Minibinder variants against the flavodoxin-like domain of human TYW1

The starting design was a 66-residue minibinder that laid two helices against the flavodoxin-like domain of human TYW1, the S-adenosyl-L-methionine-dependent tRNA 4-demethylwyosine synthase. All structures and binding outcomes described here were computed, not measured.

Target sequence: VKIFYGSQTGTAKGFATVLAEAVTSLDLPVAIINLKEYDPDDHLIEEVTSKNVCVFLVATYTDGLPTESAEWFCKWLEEASIDFRFGKTYLKGMRYAVFGLGNSAYASHFNKVGKNVDKWLWMLGAHRVMSRGEGDCDVVKSKHGSIEADFRAWKTKFI

Starting binder sequence: SRLERELPRLIAEFDTAYREQTRLEKQLQADPGGPNAAQIRRRIAELRVRVLDLNRRVYEVRAALQ

In silico complex, binder last:
């Protein structure tokens, strides 16, 4: 399992740590990767032949933009998803899951980054292994009462 | 045929526009508060529109040649 995160406040990094602990408790190899330090142009294709499930923990800011750490990854992914050079089989064989962190108080952009990353990976041929998760830091609208509870419910289904 | 000649031209135009878009994006990342940042952002937006149009046209020509 490889866990990719984009975080500015540390929330996604914290969730990555919690997920990695759960994976390790199952005696499975796990790596945590900060999207700020990751070049998808060089490395994403390597996951086609890896036996890892790639998990993406990404947050949406109030204006619908990714965190600074995930900005280049998201830009690359969007451009690649429609690029005539890559096509729908580029990531065939890669397995992935996405958990989006957002705030439904900004409803026009709620979880836009998570929705987009999930869509763009699918467009490139990657295999979605579970439905995209949505964490909501608006405690009134959060499905499970908090973004942490939303994440833990999703983590339980992933495991 | 016309389409066979047009395809390499479209690909070359895409390459030029995409390379310029990438160059400007890297310039903006190196100096996001620079004096030309707003102008660079507008030019990037213009190039992205052109890149998307050229990409679509390549797909259309390839489909017609099948």
């Amino acid at each position: 399992v490889k866990i990719f995160y984009g975080s500015q406040t540390g929330t996604a990094k914290g969730f990555a740590t919690v997920l990695a602990e759960a994976v390790t408790s199952l005696d499975l190899p796990v790596a945590i990767i900060n999207l700020k330090e990751y070049d998808p142009d060089d490395h994403l294709i390597e996951e086609v032949t890896s036996k890892n499930v790639c998990v993406f923990l990404v947050a949406t800011y109030t204006d619908g933009l990714p965190t600074e750490s995930a900005e280049w990854f998201c830009k690359w992914l969007e451009e690649a998803s429609i690029d005539f050079r890559f096509g729908k089989t580029y990531l065939k064989g890669m397995r992935y899951a996405v958990f989006g962190l957002g705030n439904s108080a900004y409803a026009s952009h709620f979880n836009k980054v998570g929705k987009n990353v999930d869509k763009w990976l699918w467009m490139l041929g990657a295999h979605r292994v579970m439905s995209r998760g949505e964490g909501d830091c608006d405690v009134v609208k959060s499905k499970h009462g908090s973004i942490e509870a939303d994440f833990r419910a999703w983590k339980t289904k992933f495991i | 045929s016309r389409l066979e000649r047009e395809l390499p031209r479209l690909i070359a135009e895409f390459d030029t526009a995409y390379r310029e878009q990438t160059r400007l994006e890297k310039q903006l990342q190196a100096d996001p508060g620079g004096p030309n940042a707003a102008q660079i952002r507008r030019r990037i937006a213009e190039l992205r529109v052109r890149v998307l149009d050229l990409n679509r046209r390549v797909y259309e020509v390839r489909a017609a040649l099948q």

The binder gathered Ile11 and Phe14 from its first helix, and Asn55, Val58 and Tyr59 from its second, around Phe84 in a target loop. Further along, binder Gln21, Glu25 and Arg48 faced the target helix carrying Lys75 and Glu79. Each variant made one swap in the current lead, meaning the best design up to that point.

1. The swap p.Phe14Leu replaced a first-helix ring that rested against target Phe84 and Arg85. Its predicted effect on binding was unfavorable. The binder could no longer be placed with confidence, which suggested that a smaller aliphatic side chain could not stand in for the ring. The starting design remained the current lead.

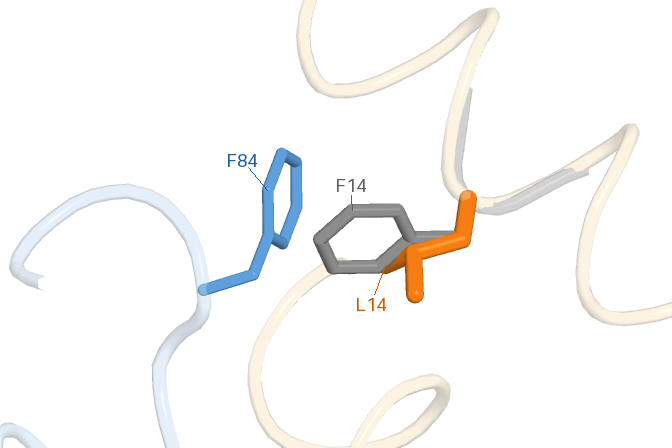
The p.Phe14Leu site with target Phe84, the old binder overlaid on the new pose, showing the old side chain in gray, the new in orange and the target in blue. The close-ups each come from a single predicted structure, whose polar contacts are dashed; some don't hold up in repeat predictions, and the text doesn't count them.

2. In p.Glu25Gln, an amide replaced a first-helix acid that formed a salt bridge with target Lys75 and lay near target Glu79. Predicted binding improved greatly. Gln25 settled against target Trp72, while binder Tyr18 gained hydrogen bonds to target Asp41 and Trp76. Relief of the repulsion from Glu79 probably outweighed the lost salt bridge and let the helix sit better. This variant became the current lead.

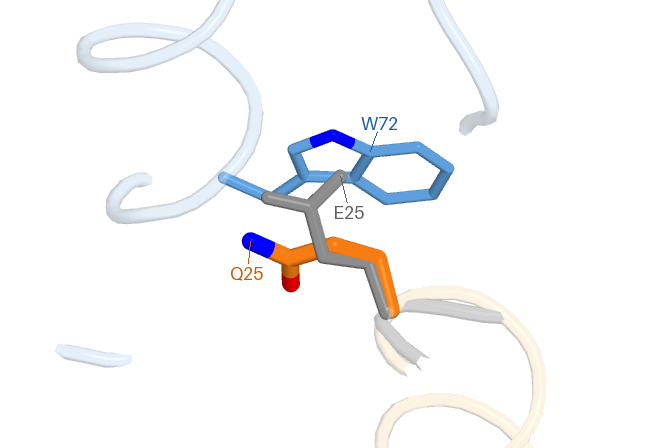
The p.Glu25Gln site with target Trp72, the old binder overlaid on the new pose.

3. The swap p.Gln21Tyr changed a first-helix residue that hydrogen-bonded to target Glu79. Under this variant, the modelled interaction was essentially unaffected. Tyr21 kept that bond and leaned on target Trp72 and Glu79, but binder Gln29 lost its packing against target Glu37 and Trp72. The gains and losses may have cancelled, and Gln21 was retained.

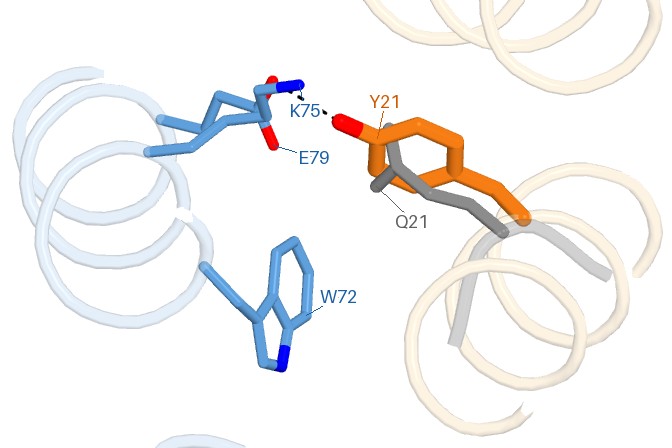
The p.Gln21Tyr site with target Trp72, Lys75 and Glu79.

4. On the second helix, p.Tyr59Ala replaced a residue that touched target Phe84 and hydrogen-bonded to the backbone of target Ile82. The computed effect was unfavorable. Ala59 made no lasting contact, and binder Arg41 lost its salt bridge to target Glu71. A methyl group was probably too small to cover Phe84, and the swap was dropped.

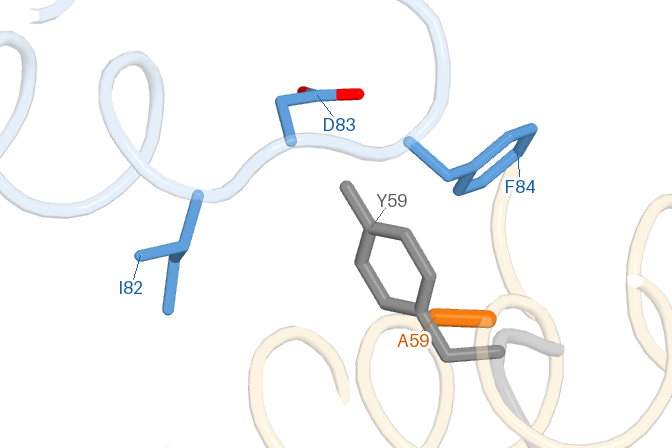
The p.Tyr59Ala site with target Ile82, Asp83 and Phe84.

5. The swap p.Gln29Tyr altered a first-helix residue that hydrogen-bonded to the target backbone at Lys36 and Tyr38 and lay against target Lys36, Glu37 and Trp72. Predicted binding worsened sharply. Tyr29 bonded to the backbone of target Leu35, Lys36 and Glu37, while binder Tyr18 lost its bond to target Trp76 and binder Arg41 its bridge to target Glu68. Fitting the ring against this loop may have displaced the rest of the binder. Gln29 stayed.

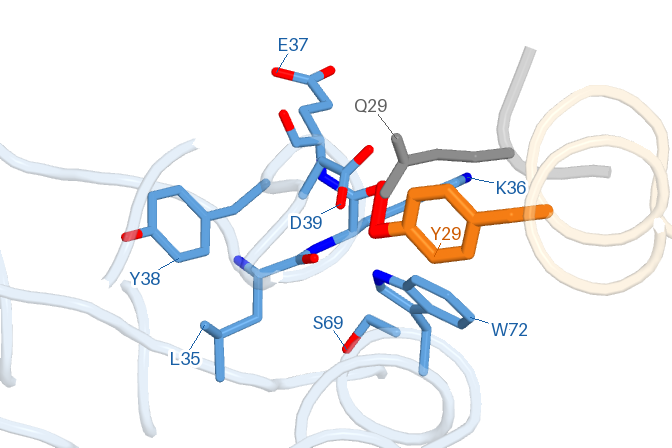
The p.Gln29Tyr site with target Leu35 through Asp39, Ser69 and Trp72.

6. In p.Arg41His, histidine replaced a second-helix arginine that formed salt bridges with target Glu68 and Glu71. The interaction was predicted to be about the same. His41 only grazed those acids, so the bridges seemed to add little, as is common for ion pairs exposed to water. The current lead was unchanged.

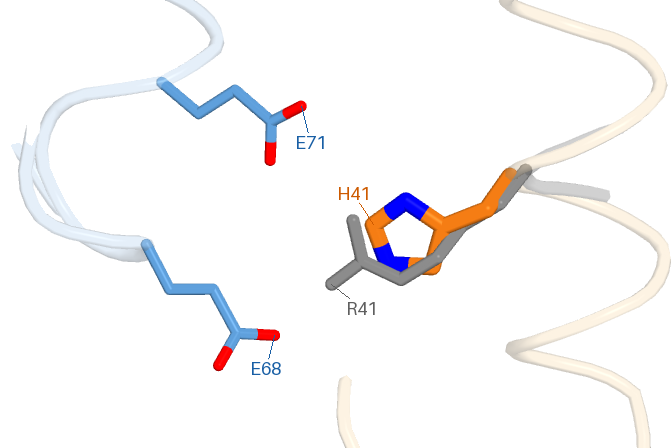
The p.Arg41His site with target Glu68 and Glu71.

7. The swap p.Tyr18Trp enlarged a first-helix ring that hydrogen-bonded to target Asp41 and Trp76 and sat against target Asp41 and Arg85. The modelled effect was unfavorable. Trp18 kept the Asp41 bond and touched target Trp76, Glu79 and Arg85, but the hydrogen bond to Trp76 was gone. A tyrosine hydroxyl can both donate and accept hydrogen bonds, whereas the indole nitrogen only donates, which may explain the result. Tyr18 was kept.

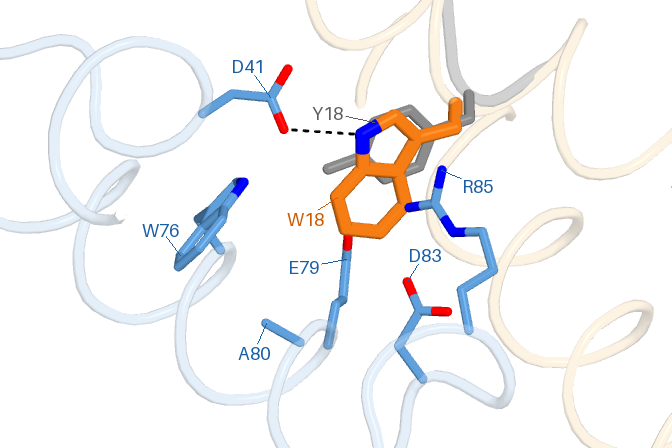
The p.Tyr18Trp site with target residues including Asp41, Trp76, Glu79 and Arg85.

8. With p.Tyr59Phe, phenylalanine replaced the tyrosine whose ring met target Phe84 and whose hydroxyl reached the target backbone at Ile82. Predicted binding held steady. Phe59 lay against target Asp83 and Phe84 without the hydrogen bond. Beside the alanine result, this implied that bulk mattered more than the hydroxyl. The swap was not carried forward.

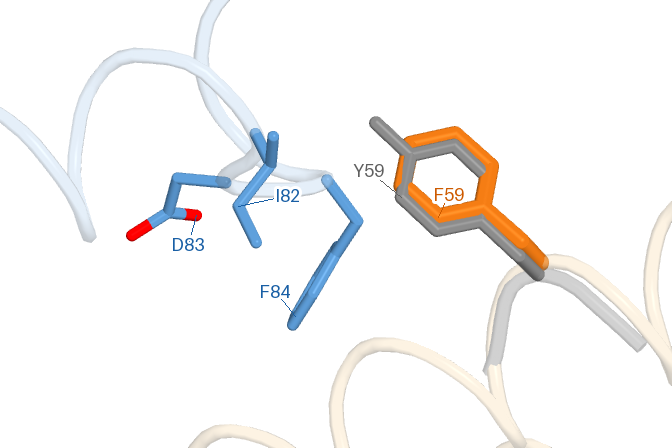
The p.Tyr59Phe site with target Ile82, Asp83 and Phe84.

9. The swap p.Gln25Ile put a branched hydrophobic residue in place of the glutamine resting on target Trp72. Under this variant, the computed interaction was disfavored. Ile25 still met Trp72, now joined by binder Leu28 and Ile44, but binder Gln29 lost its hydrogen bonds to the backbone of target Lys36 and Tyr38. The extra nonpolar contact apparently did not repay that loss, and Gln25 stayed.

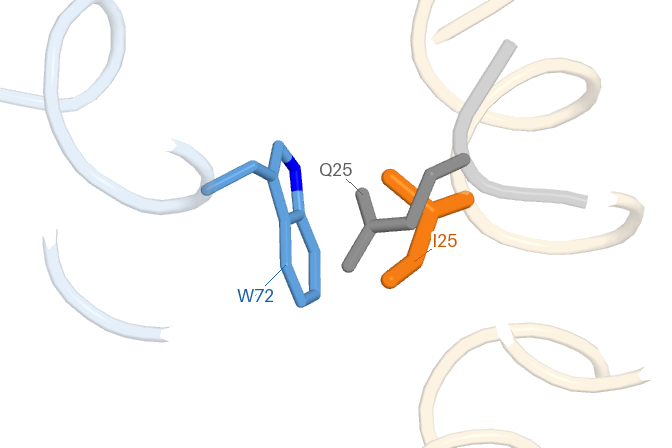
The p.Gln25Ile site with target Trp72.

10. In p.Asn55Trp, tryptophan replaced a second-helix asparagine that hydrogen-bonded to the backbone of target Ile82 and Phe84 and touched target Asp83. The predicted effect was strongly unfavorable. No reliable binding arrangement emerged, so new contacts could not be assigned. The indole presumably could not reproduce the small amide's bonds to the loop. The swap was discarded.

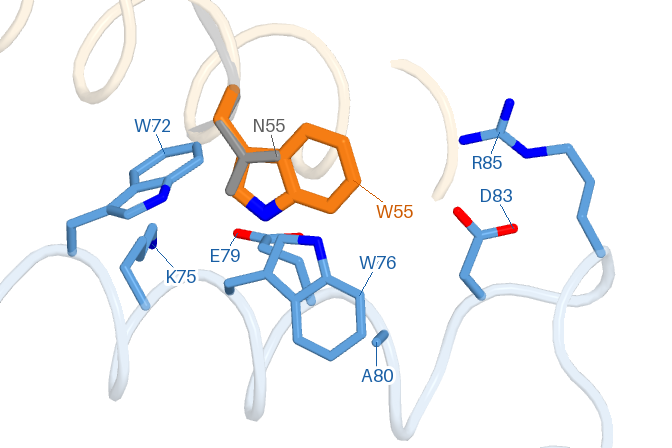
The p.Asn55Trp site with target residues including Trp76, Glu79, Asp83 and Arg85, the old binder overlaid on the new pose.

11. The swap p.Leu52Ile moved the branch point of a second-helix side chain that just brushed target Glu79 and Ile82. Modelled binding worsened slightly. Ile52 had no consistent target contact, although binder Thr22 now touched target Asp41. These small changes did not clearly explain the decline. Leu52 was retained.

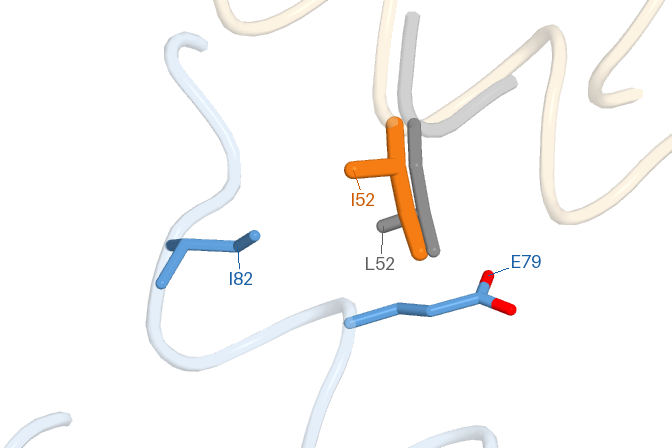
The p.Leu52Ile site with target Glu79 and Ile82.

12. In p.Arg48Ala, alanine replaced a second-helix arginine that paired with target Glu78 and Glu79, lay along target Lys75 and hydrogen-bonded to its backbone. The interaction was predicted to be disfavored. Ala48 scarcely reached Lys75 and Glu79. New contacts elsewhere, including a hydrogen bond from binder Gln21 to Lys75, seemingly could not replace the arginine's reach and charge. Arg48 stayed.

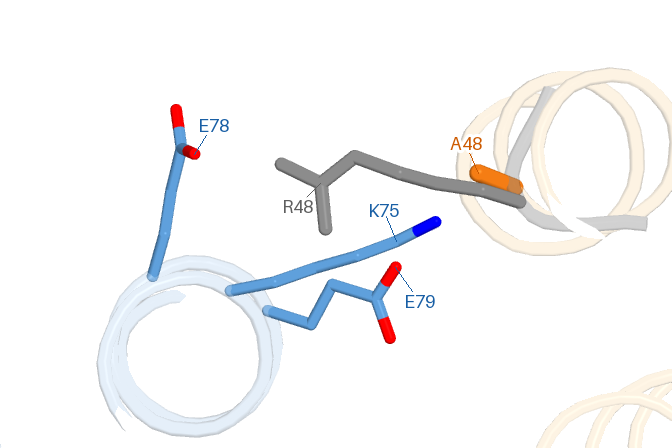
The p.Arg48Ala site with target Lys75, Glu78 and Glu79.

13. The swap p.Lys26Arg changed a first-helix residue that formed salt bridges with target Asp39 and Asp42 and touched target Trp72. The computed effect was slightly favorable. Arg26 kept those contacts and added a bridge to target Asp41, which binder Thr22 now also touched. The broad guanidinium group probably spanned this acidic cluster better than a single amine. The variant, which also carried p.Glu25Gln, became the current lead.

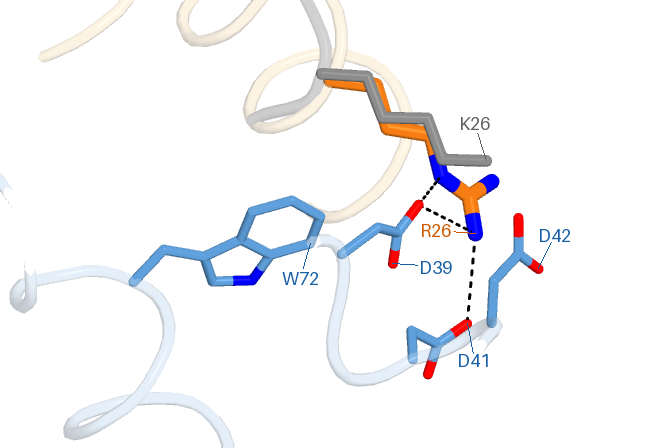
The p.Lys26Arg site with target Asp39, Asp41, Asp42 and Trp72.

14. With p.Gln21Lys, lysine replaced the glutamine that hydrogen-bonded to target Glu79. Predicted binding improved slightly. Lys21 formed a salt bridge with the same acid. Since neutral tyrosine had made little difference here, the complementary charge was the likely source of the gain. The swap joined the current lead.

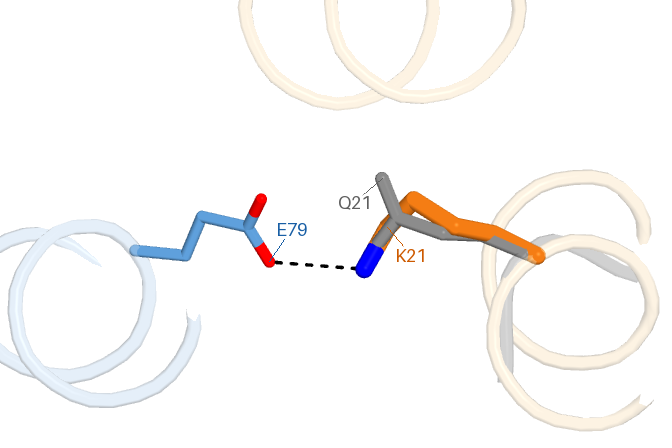
The p.Gln21Lys site with target Glu79.

15. The swap p.Phe14Lys placed a lysine where the binder's ring lay against target Phe84 and Arg85. Under this variant, the modelled interaction was heavily disfavored. As with leucine, the binder's placement became uncertain. Loss of the aromatic surface was a plausible cause, perhaps compounded by a positive charge near Arg85. Phe14 was kept.

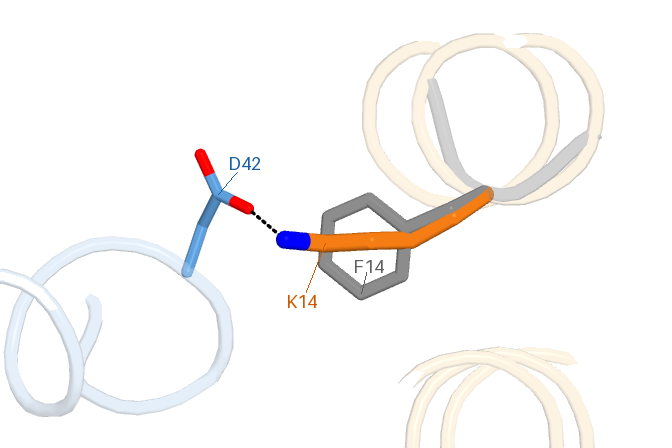
The p.Phe14Lys site with target Asp42, the old binder overlaid on the new pose.

16. In p.Tyr59Leu, an aliphatic side chain replaced the tyrosine that contacted target Phe84 and the backbone of target Ile82. No appreciable effect on binding was predicted. Leu59 still rested against Phe84 but made no hydrogen bond. Together with the alanine and phenylalanine variants, this suggested that a sizeable hydrophobic group sufficed, aromatic or not. The current lead kept Tyr59.

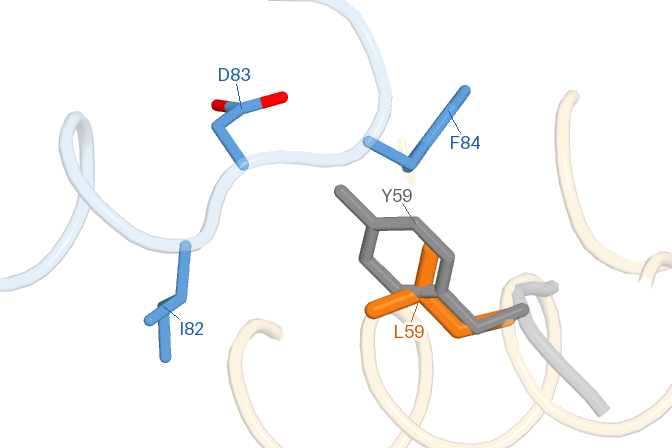
The p.Tyr59Leu site with target Ile82, Asp83 and Phe84.

17. The swap p.Asn55Leu exchanged the amide bonded to the backbone of target Ile82 and Phe84 for a nonpolar group of similar size. Computed binding worsened greatly. Leu55 pressed against target Ile82, Asp83 and Phe84 without hydrogen bonding, and binder Arg48 came near the like charge of target Lys75. With tryptophan also faring badly, the missing backbone bonds seemed a better explanation than size alone. Asn55 stayed.

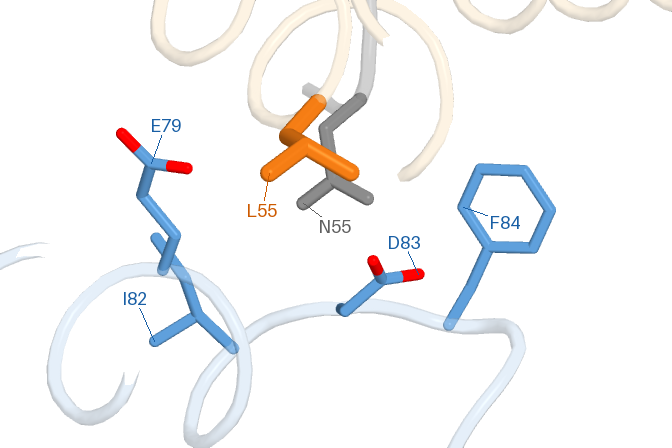
The p.Asn55Leu site with target Glu79, Ile82, Asp83 and Phe84.

18. In p.Gln29Glu, an acid of nearly the same shape replaced the amide bonded to the backbone of target Lys36 and Tyr38. The interaction was predicted to be strongly disfavored. Glu29 retained only the contact with target Trp72, and binder Tyr18 lost its hydrogen bond to target Trp76. A carboxylate cannot donate hydrogen bonds and was probably also repelled by the acidic loop. The swap was dropped.

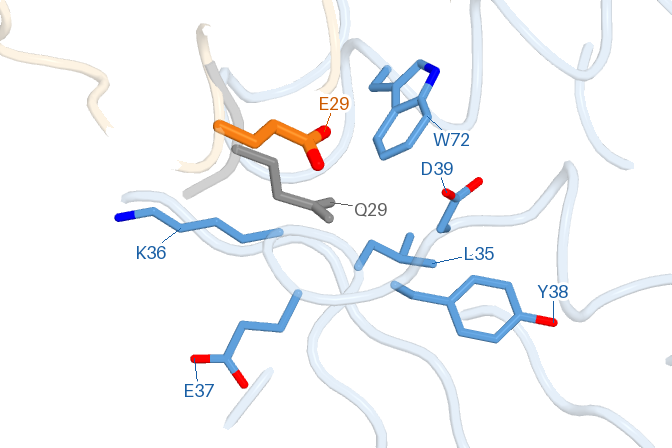
The p.Gln29Glu site with target Leu35 through Asp39 and Trp72.

The best design overall was p.Gln21Lys + p.Glu25Gln + p.Lys26Arg. It was predicted to bind far better than the starting design, with the largest step coming from p.Glu25Gln, and its interface was modelled with moderate confidence.

Final binder sequence: SRLERELPRLIAEFDTAYREKTRLQRQLQADPGGPNAAQIRRRIAELRVRVLDLNRRVYEVRAALQ

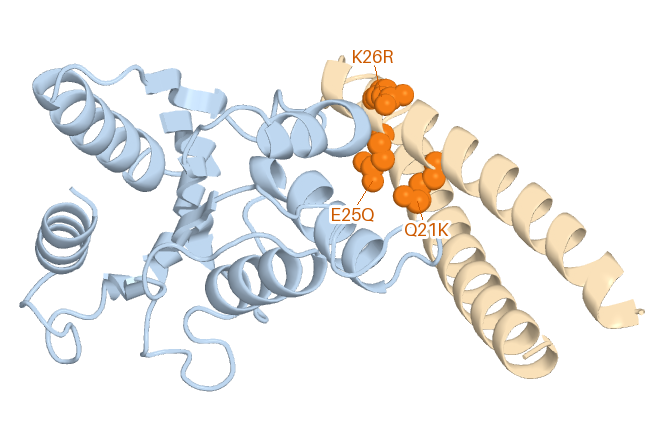
The whole final complex, with the target in pale blue, the binder in pale orange and the side chains changed from the start as orange spheres.

Against this target, the predictions favored a binder that held two loops through amide side chains: Gln29 on the backbone of target Lys36 and Tyr38, and Asn55 on that of target Ile82 and Phe84. Around target Phe84 they favored hydrophobic cover, with phenylalanine at binder position 14 and tyrosine, phenylalanine or leucine at 59. Between the loops they preferred binder Tyr18, linking target Asp41 and Trp76, and a neutral, polar Gln25 beside target Trp72.

Positive charge was favored at particular places. Binder Arg48 mattered opposite target Glu78 and Glu79, while Lys21 beside Glu79 and Arg26 at the target's aspartate cluster each added a little. The salt bridges of binder Arg41 appeared dispensable. The predictions argued against acids at binder positions 25 and 29, larger rings at 18 and 29, alanine at 48 or 59, loss of the ring at 14, and trading the amides' backbone hydrogen bonds for extra hydrophobic contact.